Our target was a glutaredoxin domain-containing protein from the ciliate Stentor coeruleus, or possibly just one domain of it. The site spanned a loop near its N-terminus, two helical stretches and a nearby strand, mixing hydrophobic side chains with charged and polar ones.

The target sequence was: MGCQYSGYNNNDEIQTNISEPLIDIIKCQFEEYKVLVYSKSDCEDSQKVKQIFRQNDITFEYFEVDNMNEGPQLLVILQKITSRKNPPFVFIKGKFYGSSKEVKNGFASGELSKALLN

We began with this nanobody: QVQLQESGGGLEQPGGSLRLSCATSGVFSQYLAIGWYRQAPGKQRELVATFTSGGSINYADFVEGRFTISRDNAKNTVYLQMNGLRPEDTAVYYCHALLFKSGTLELEDYWGQGTQVTVSS

Folding the sequences together gives this model.
């Protein structure tokens, strides 16, 4: 079962005008990847998060919303899930952990390691 | 966690007008939908008007152009202007918000206590 975006854009959603195929893709990605970063390719904060994970041997996956078909609609969904405006959005086991500031602070405090074990 | 507080209901004559208000503790950008439902005695709760994601508006067919939903982003308040009232509009009107449970894809519905609208003959 693939977690790739299919380019599906359907406005038959009843009350929200939110694409159900995009919701399904995000659900699939949450199930497949323990640590997941939604990022932008030219975003310094996005790169800082990736660097912290690489330097500390944390396995992660990332998707660059600015390089994806339907990226703007995906960004809206992520903003509503997280109540944050800007990438990066870091998810651990399908739950929003934070952006670059929270990752940096969580690494320094040890709280990031705790979140990864759960 | 989201609090919704309705006001503005009351008794009115056919053809009259009422303006309902719903103050919300959240900001509109976090909602997947926010708006109004109604429930007449012995009937199912039904959609009246809602803002959806991106600010699009959806009205139930029975509104027939008589009601207008609007919002004030600075006050976090959504309004329902009800014109051309009919006896069949008599119902408890509820403010409703739909959003993701914080940080997850789980959906949550929030409802106000409701405000009574009564249209007599």

Residues are numbered sequentially along each chain, not by an antibody scheme. All the structures and effects on binding here were computed, and none has been tested experimentally.

In the starting model, the binder's CDR3 set F100 and L105 against the target's helices, while G103 formed backbone hydrogen bonds with target I81 and F96. CDR1 and CDR2 met the target's loop around T16 and I18, and CDR1 also reached target K80. Each step made substitutions in the best design so far, the incumbent, and was compared with it.

The first step combined F100Y and G103F in CDR3, and it ranked lower. The binder's F100 had rested against target I23, I77, K80 and I81, with G103 bonded to the target's backbone. The variant could not be placed reliably. A hydroxyl among isoleucines or a ring in place of glycine might each be costly, but their effects could not be separated.

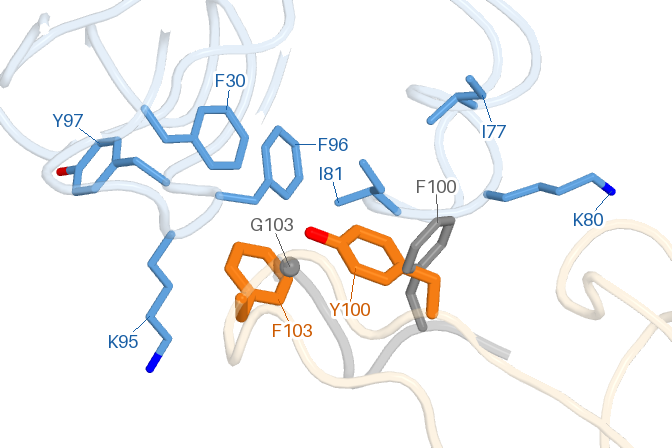
F100Y and G103F overlaid on the earlier pose near target I77, I81 and F96, with old side chains gray, new ones orange and target residues blue. Only one of the repeated predictions is pictured each time, with dashes for its possible hydrogen bonds; the text counts only contacts that most of the models share.

T104D, also in CDR3, ranked below the incumbent. The threonine had only grazed target I81 and G94, yet with aspartate the model found no dependable pose. Such light contacts explained little, though a charge beside isoleucine may have been unwelcome.

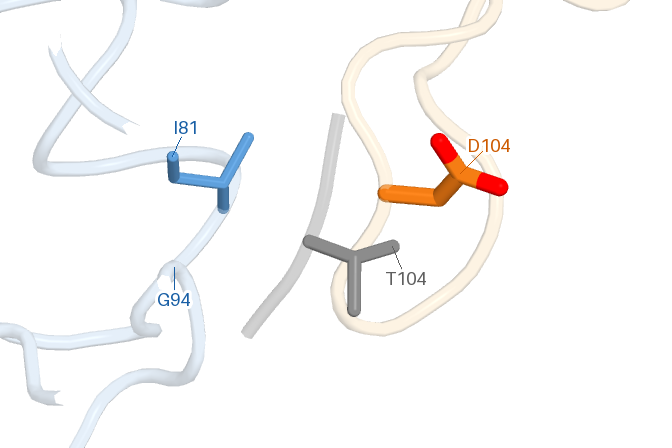
T104D with target I81 and G94.

Next came S53R in CDR2 with F100R in CDR3, and the design ranked lower. The serine had lain against target I18, and the phenylalanine against the isoleucine-rich helical surface. Both substitutions brought a long, charged side chain to largely nonpolar partners, a plausible reason why the docking became uncertain.

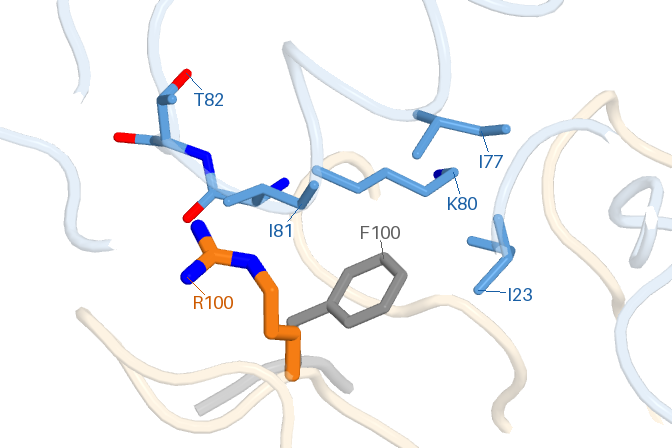
F100R superimposed on the earlier pose, with target I23, I77, K80 and I81.

With S102R in CDR3, the ranking fell. The serine had made only a glancing contact with target I81, and the arginine variant had no trustworthy placement. That contact did not account for the result; perhaps this part of CDR3 could not accommodate the bulk or charge.

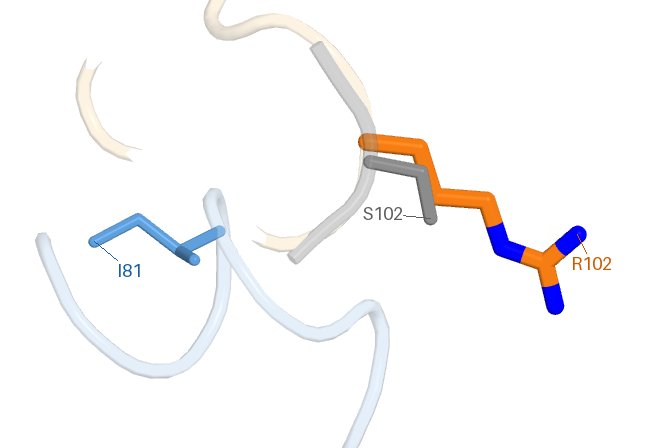
S102R beside target I81.

Pairing T52S in CDR2 with L105R in CDR3 gave a lower rank. The threonine had touched target Q15 and T16, and the leucine had nestled among target I26, K27, F30 and I81. No convincing complex emerged. Arginine seemed a poor match for that greasy patch, although losing the threonine's methyl group could also have mattered.

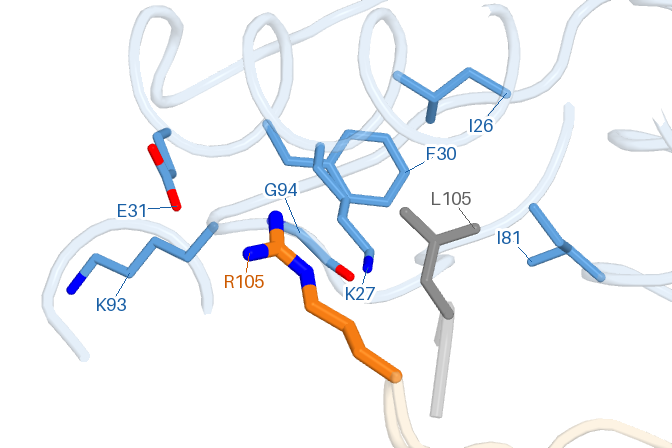
L105R overlaid on the earlier pose, with target I26, K27, F30 and I81.

G103S, by itself in CDR3, ranked lower. The glycine had bonded through its backbone to target I81 and F96, and even this small addition left the pose unresolved. Glycine takes little room and adopts backbone angles that other residues resist, and either property could have been needed.

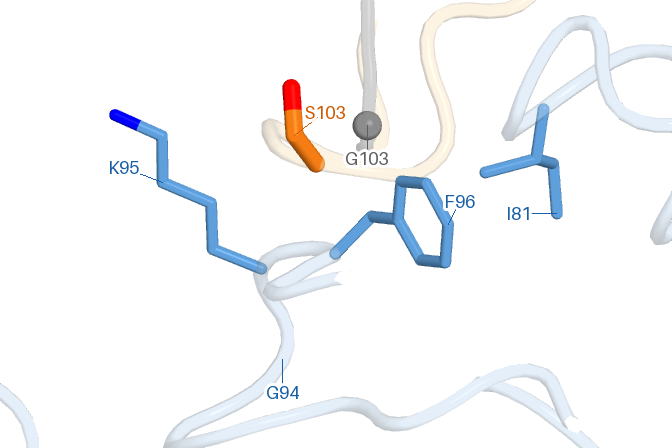
G103S superimposed on the earlier pose, with target I81, K95 and F96.

The following step joined N58S, at the edge of CDR2, to G103T, and ranked behind the incumbent. The asparagine had merely brushed target Q15, whereas the glycine had tied CDR3 to the target's backbone. Again there was no reliable pose. The serine result made branched threonine the likelier cause, without clearing N58S, and the starting design remained the incumbent.

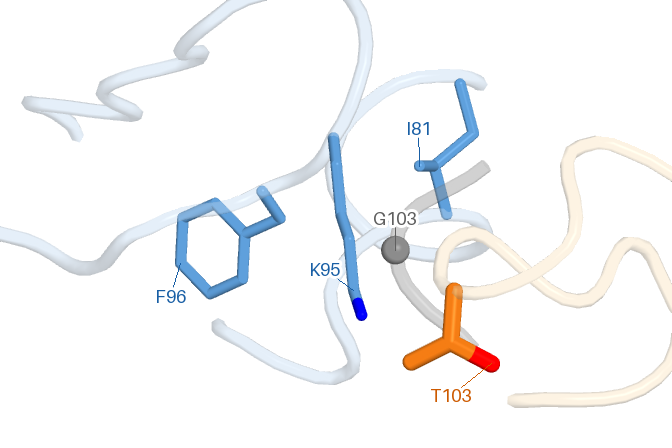
G103T overlaid on the earlier pose, with target I81, K95 and F96.

L98I in CDR3 ranked about level. Leucine had just reached target T16, while isoleucine leaned on target I14 instead. Rearranging a hydrophobic side chain of the same size gave it a different partner with no evident benefit, so it was not kept.

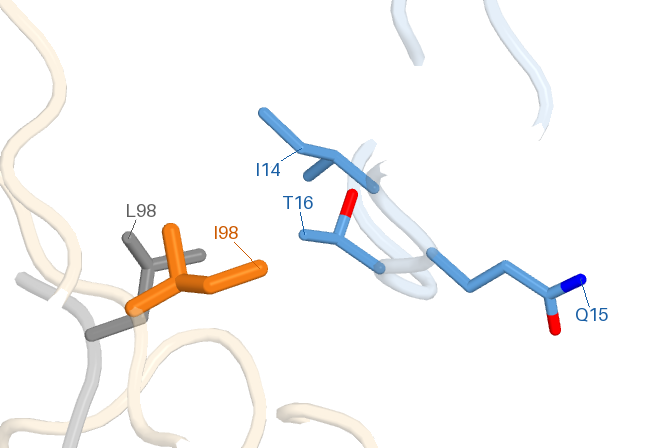
L98I with target I14, Q15 and T16.

Then came H96F and L107R, at either end of CDR3, and the design ranked far higher. Neither original residue had held a steady contact. Now the binder's F96 packed against target I14, and R107 formed a salt bridge with target E20. The binder's L98 also gained target I14, and L105 gained target I23. A ring for a hydrophobic loop residue and a positive charge for a glutamate both made chemical sense, so the credit stayed with the pair. This became the incumbent.

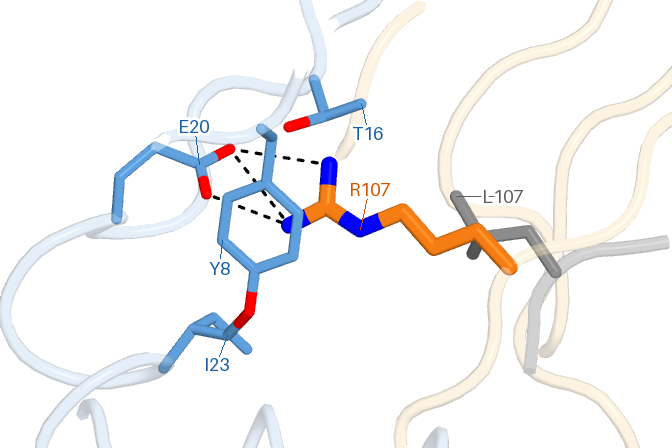
L107R with target T16, E20 and I23.

D109Y, near the end of CDR3, raised the rank and was carried forward. Aspartate had found no consistent partner, but tyrosine lay against target D12 and I14, and the binder's framework L47 now met I14 too. The ring probably helped enclose that isoleucine, and removing a negative charge near an acidic loop may have contributed.

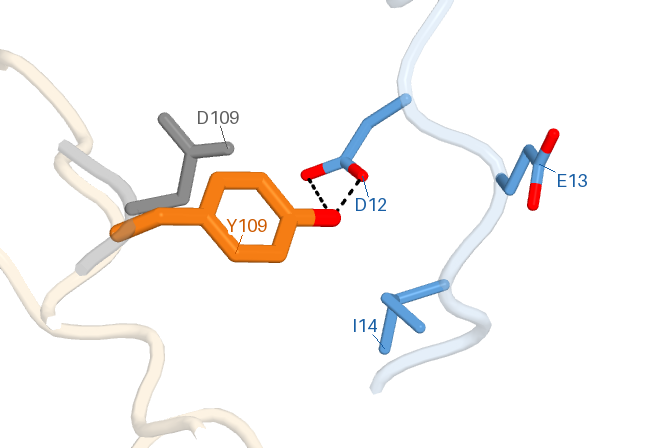
D109Y with target D12, E13 and I14.

S29P in CDR1 together with G54W in CDR2 left the ranking essentially unchanged. Serine's backbone hydrogen bond to target K80 gave way to a faint touch from proline. Tryptophan spread over target I18, V76 and K80, where glycine had only skimmed N17. The binder's Q30, L32 and S53 gained contacts with K80, but L32 lost target I18. Gains and losses may have cancelled, and the incumbent stayed.

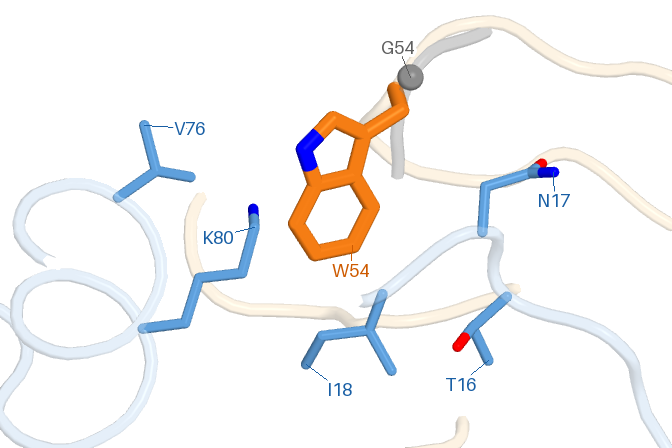
G54W with target I18, V76 and K80.

With F100M and L105N in CDR3, the design ranked far lower. These two positions had covered the target's helical patch, including I23, F30, I77 and I81, and the variant had no credible pose. A flexible chain replaced a rigid ring, and a polar amide replaced leucine. Together they presumably undermined the hydrophobic packing, in unknown shares.

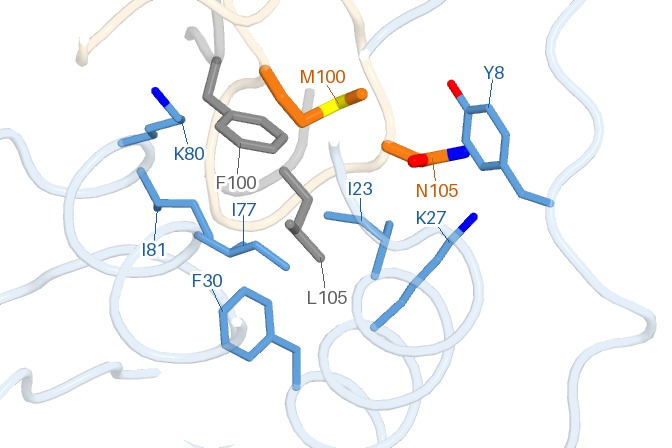
L105N and F100M superimposed on the earlier pose, with target I23, F30, I77 and I81.

G103H and Y109M, both in CDR3, brought the rank down. Histidine kept the backbone bond to target F96 and packed against that residue, but lost the bond to I81. Methionine retained target I14 and let go of D12. New contacts from binder L47 to target E13, and from binder T104 to target K95, apparently did not compensate. Either substitution could have been responsible.

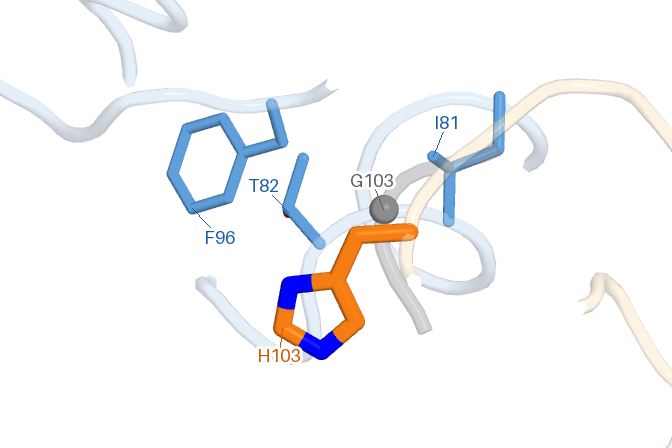
G103H with target I81, T82 and F96.

Combining Q30N in CDR1 with L98F in CDR3 produced a higher rank, and both were retained. Like the glutamine before it, asparagine only skirted target K80 and S83, now with Q79 as well. Phenylalanine extended the leucine's contact with target I14 to include T16. Broader coverage of the target's loop was the more visible explanation, but neither substitution was tried alone.

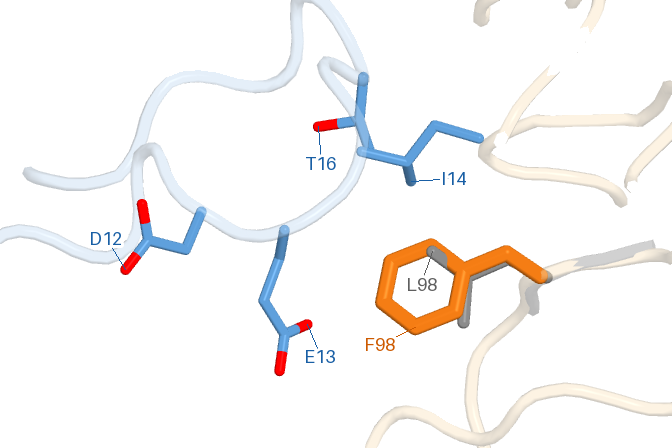
L98F with target E13, I14 and T16.

G103N, alone in CDR3, ranked lower than this new incumbent. Like histidine, asparagine preserved the backbone bond to target F96 and rested against it, while the bond to I81 disappeared. The added side chain may have disturbed how closely CDR3 could approach the target.

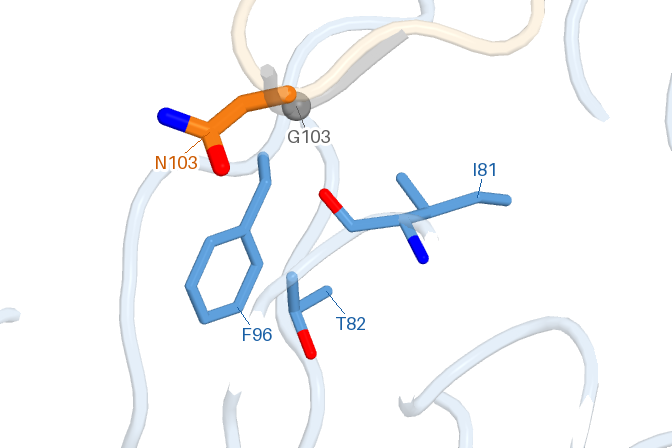
G103N with target I81, T82 and F96.

S53G in CDR2 and S102G in CDR3 together ranked higher, and became part of the incumbent. By then the binder's S53 made a backbone hydrogen bond to target N17 and touched I18; glycine kept only the bond. At binder position 102, a marginal contact moved from target I81 to K95. The contacts did not explain the gain, though extra backbone freedom might have let one or both loops settle.

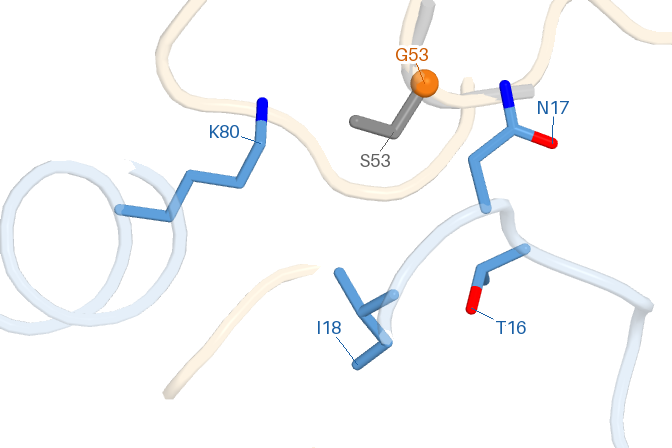
S53G with target T16, N17 and I18.

For T52Q in CDR2 with G103F in CDR3, the rank was far lower. Threonine had sat against target T16, while glutamine only brushed N17, I18 and Q73. The glycine's backbone bond, by now to target F96 alone, was exchanged for phenylalanine packing on I81. The whole pose shifted: binder R107 gained target I23, but binder A33 and T50 lost target I14, and N30 lost target S83. Either larger side chain could have displaced the nanobody.

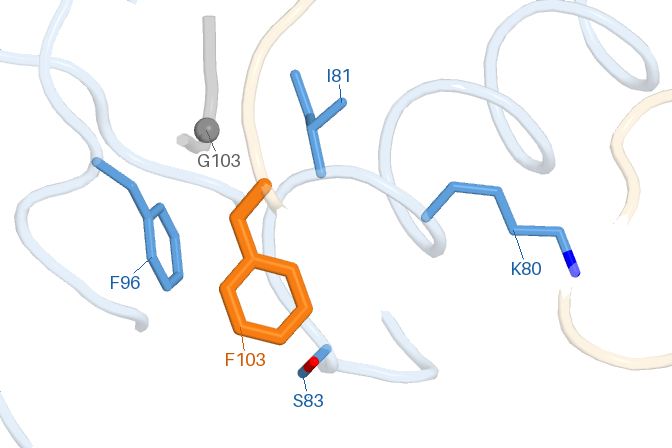
G103F with target I81, S83 and F96.

G103R on its own also ranked far lower. Arginine packed on target I81 and hydrogen-bonded to S83, but the backbone bond to target F96 vanished and the pose moved. The binder's Y37, F96 and F98 picked up contacts along the target's loop, while CDR1 lost its holds on target I18, K80 and S83. One long side chain appeared sufficient to pull the interface out of register.

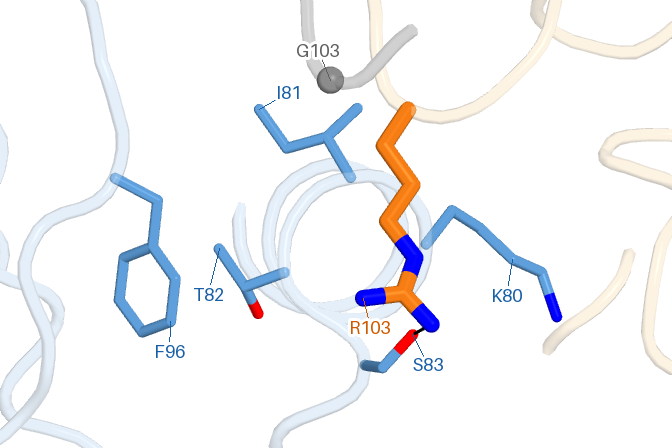
G103R with target I81, S83 and F96.

The best design overall was therefore the incumbent formed when S53G and S102G joined H96F, L107R, D109Y, Q30N and L98F. It ranked far higher than the start, with a confidently predicted interface.

Its sequence was: QVQLQESGGGLEQPGGSLRLSCATSGVFSNYLAIGWYRQAPGKQRELVATFTGGGSINYADFVEGRFTISRDNAKNTVYLQMNGLRPEDTAVYYCFAFLFKGGTLEREYYWGQGTQVTVSS

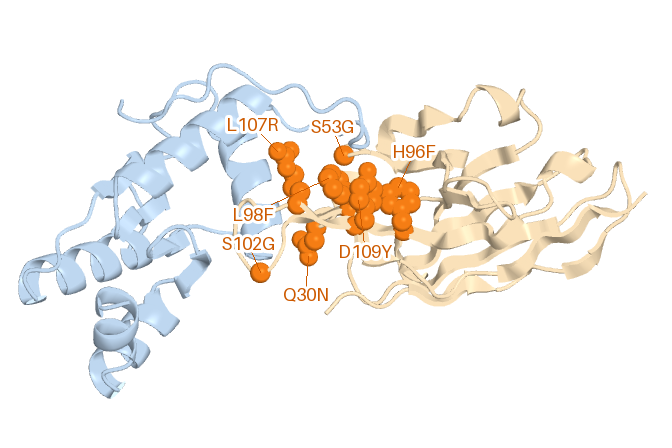
The final complex, with the target pale blue, the binder pale orange and the side chains that differ from the start as orange spheres.

So what did this target want from a binder? On its helical patch, the predictions favored hydrophobic side chains: binder F100 against target I23, I77, K80 and I81, and binder L105 against target I23, I26, K27, F30 and I81. Every design that changed either ranked lower, though always with a second substitution present.

Around target I14, they favored aromatic rings at binder positions 96, 98 and 109, supported by the binder's A33, L47 and T50. They also favored arginine at binder 107, which in the final model formed salt bridges with target E13 and E20. The rim was held by backbone hydrogen bonds from binder S29 and Y31 to target K80 and from binder G53 to target N17, with binder L32 and T52 resting on target T16.

Above all, the predictions favored keeping glycine at binder 103, its backbone paired with target F96, since every design with a side chain there ranked lower. They argued against arginine at binder 102, aspartate at 104 and polar replacements on the helical patch, and against any added contact that came at the price of the backbone fit.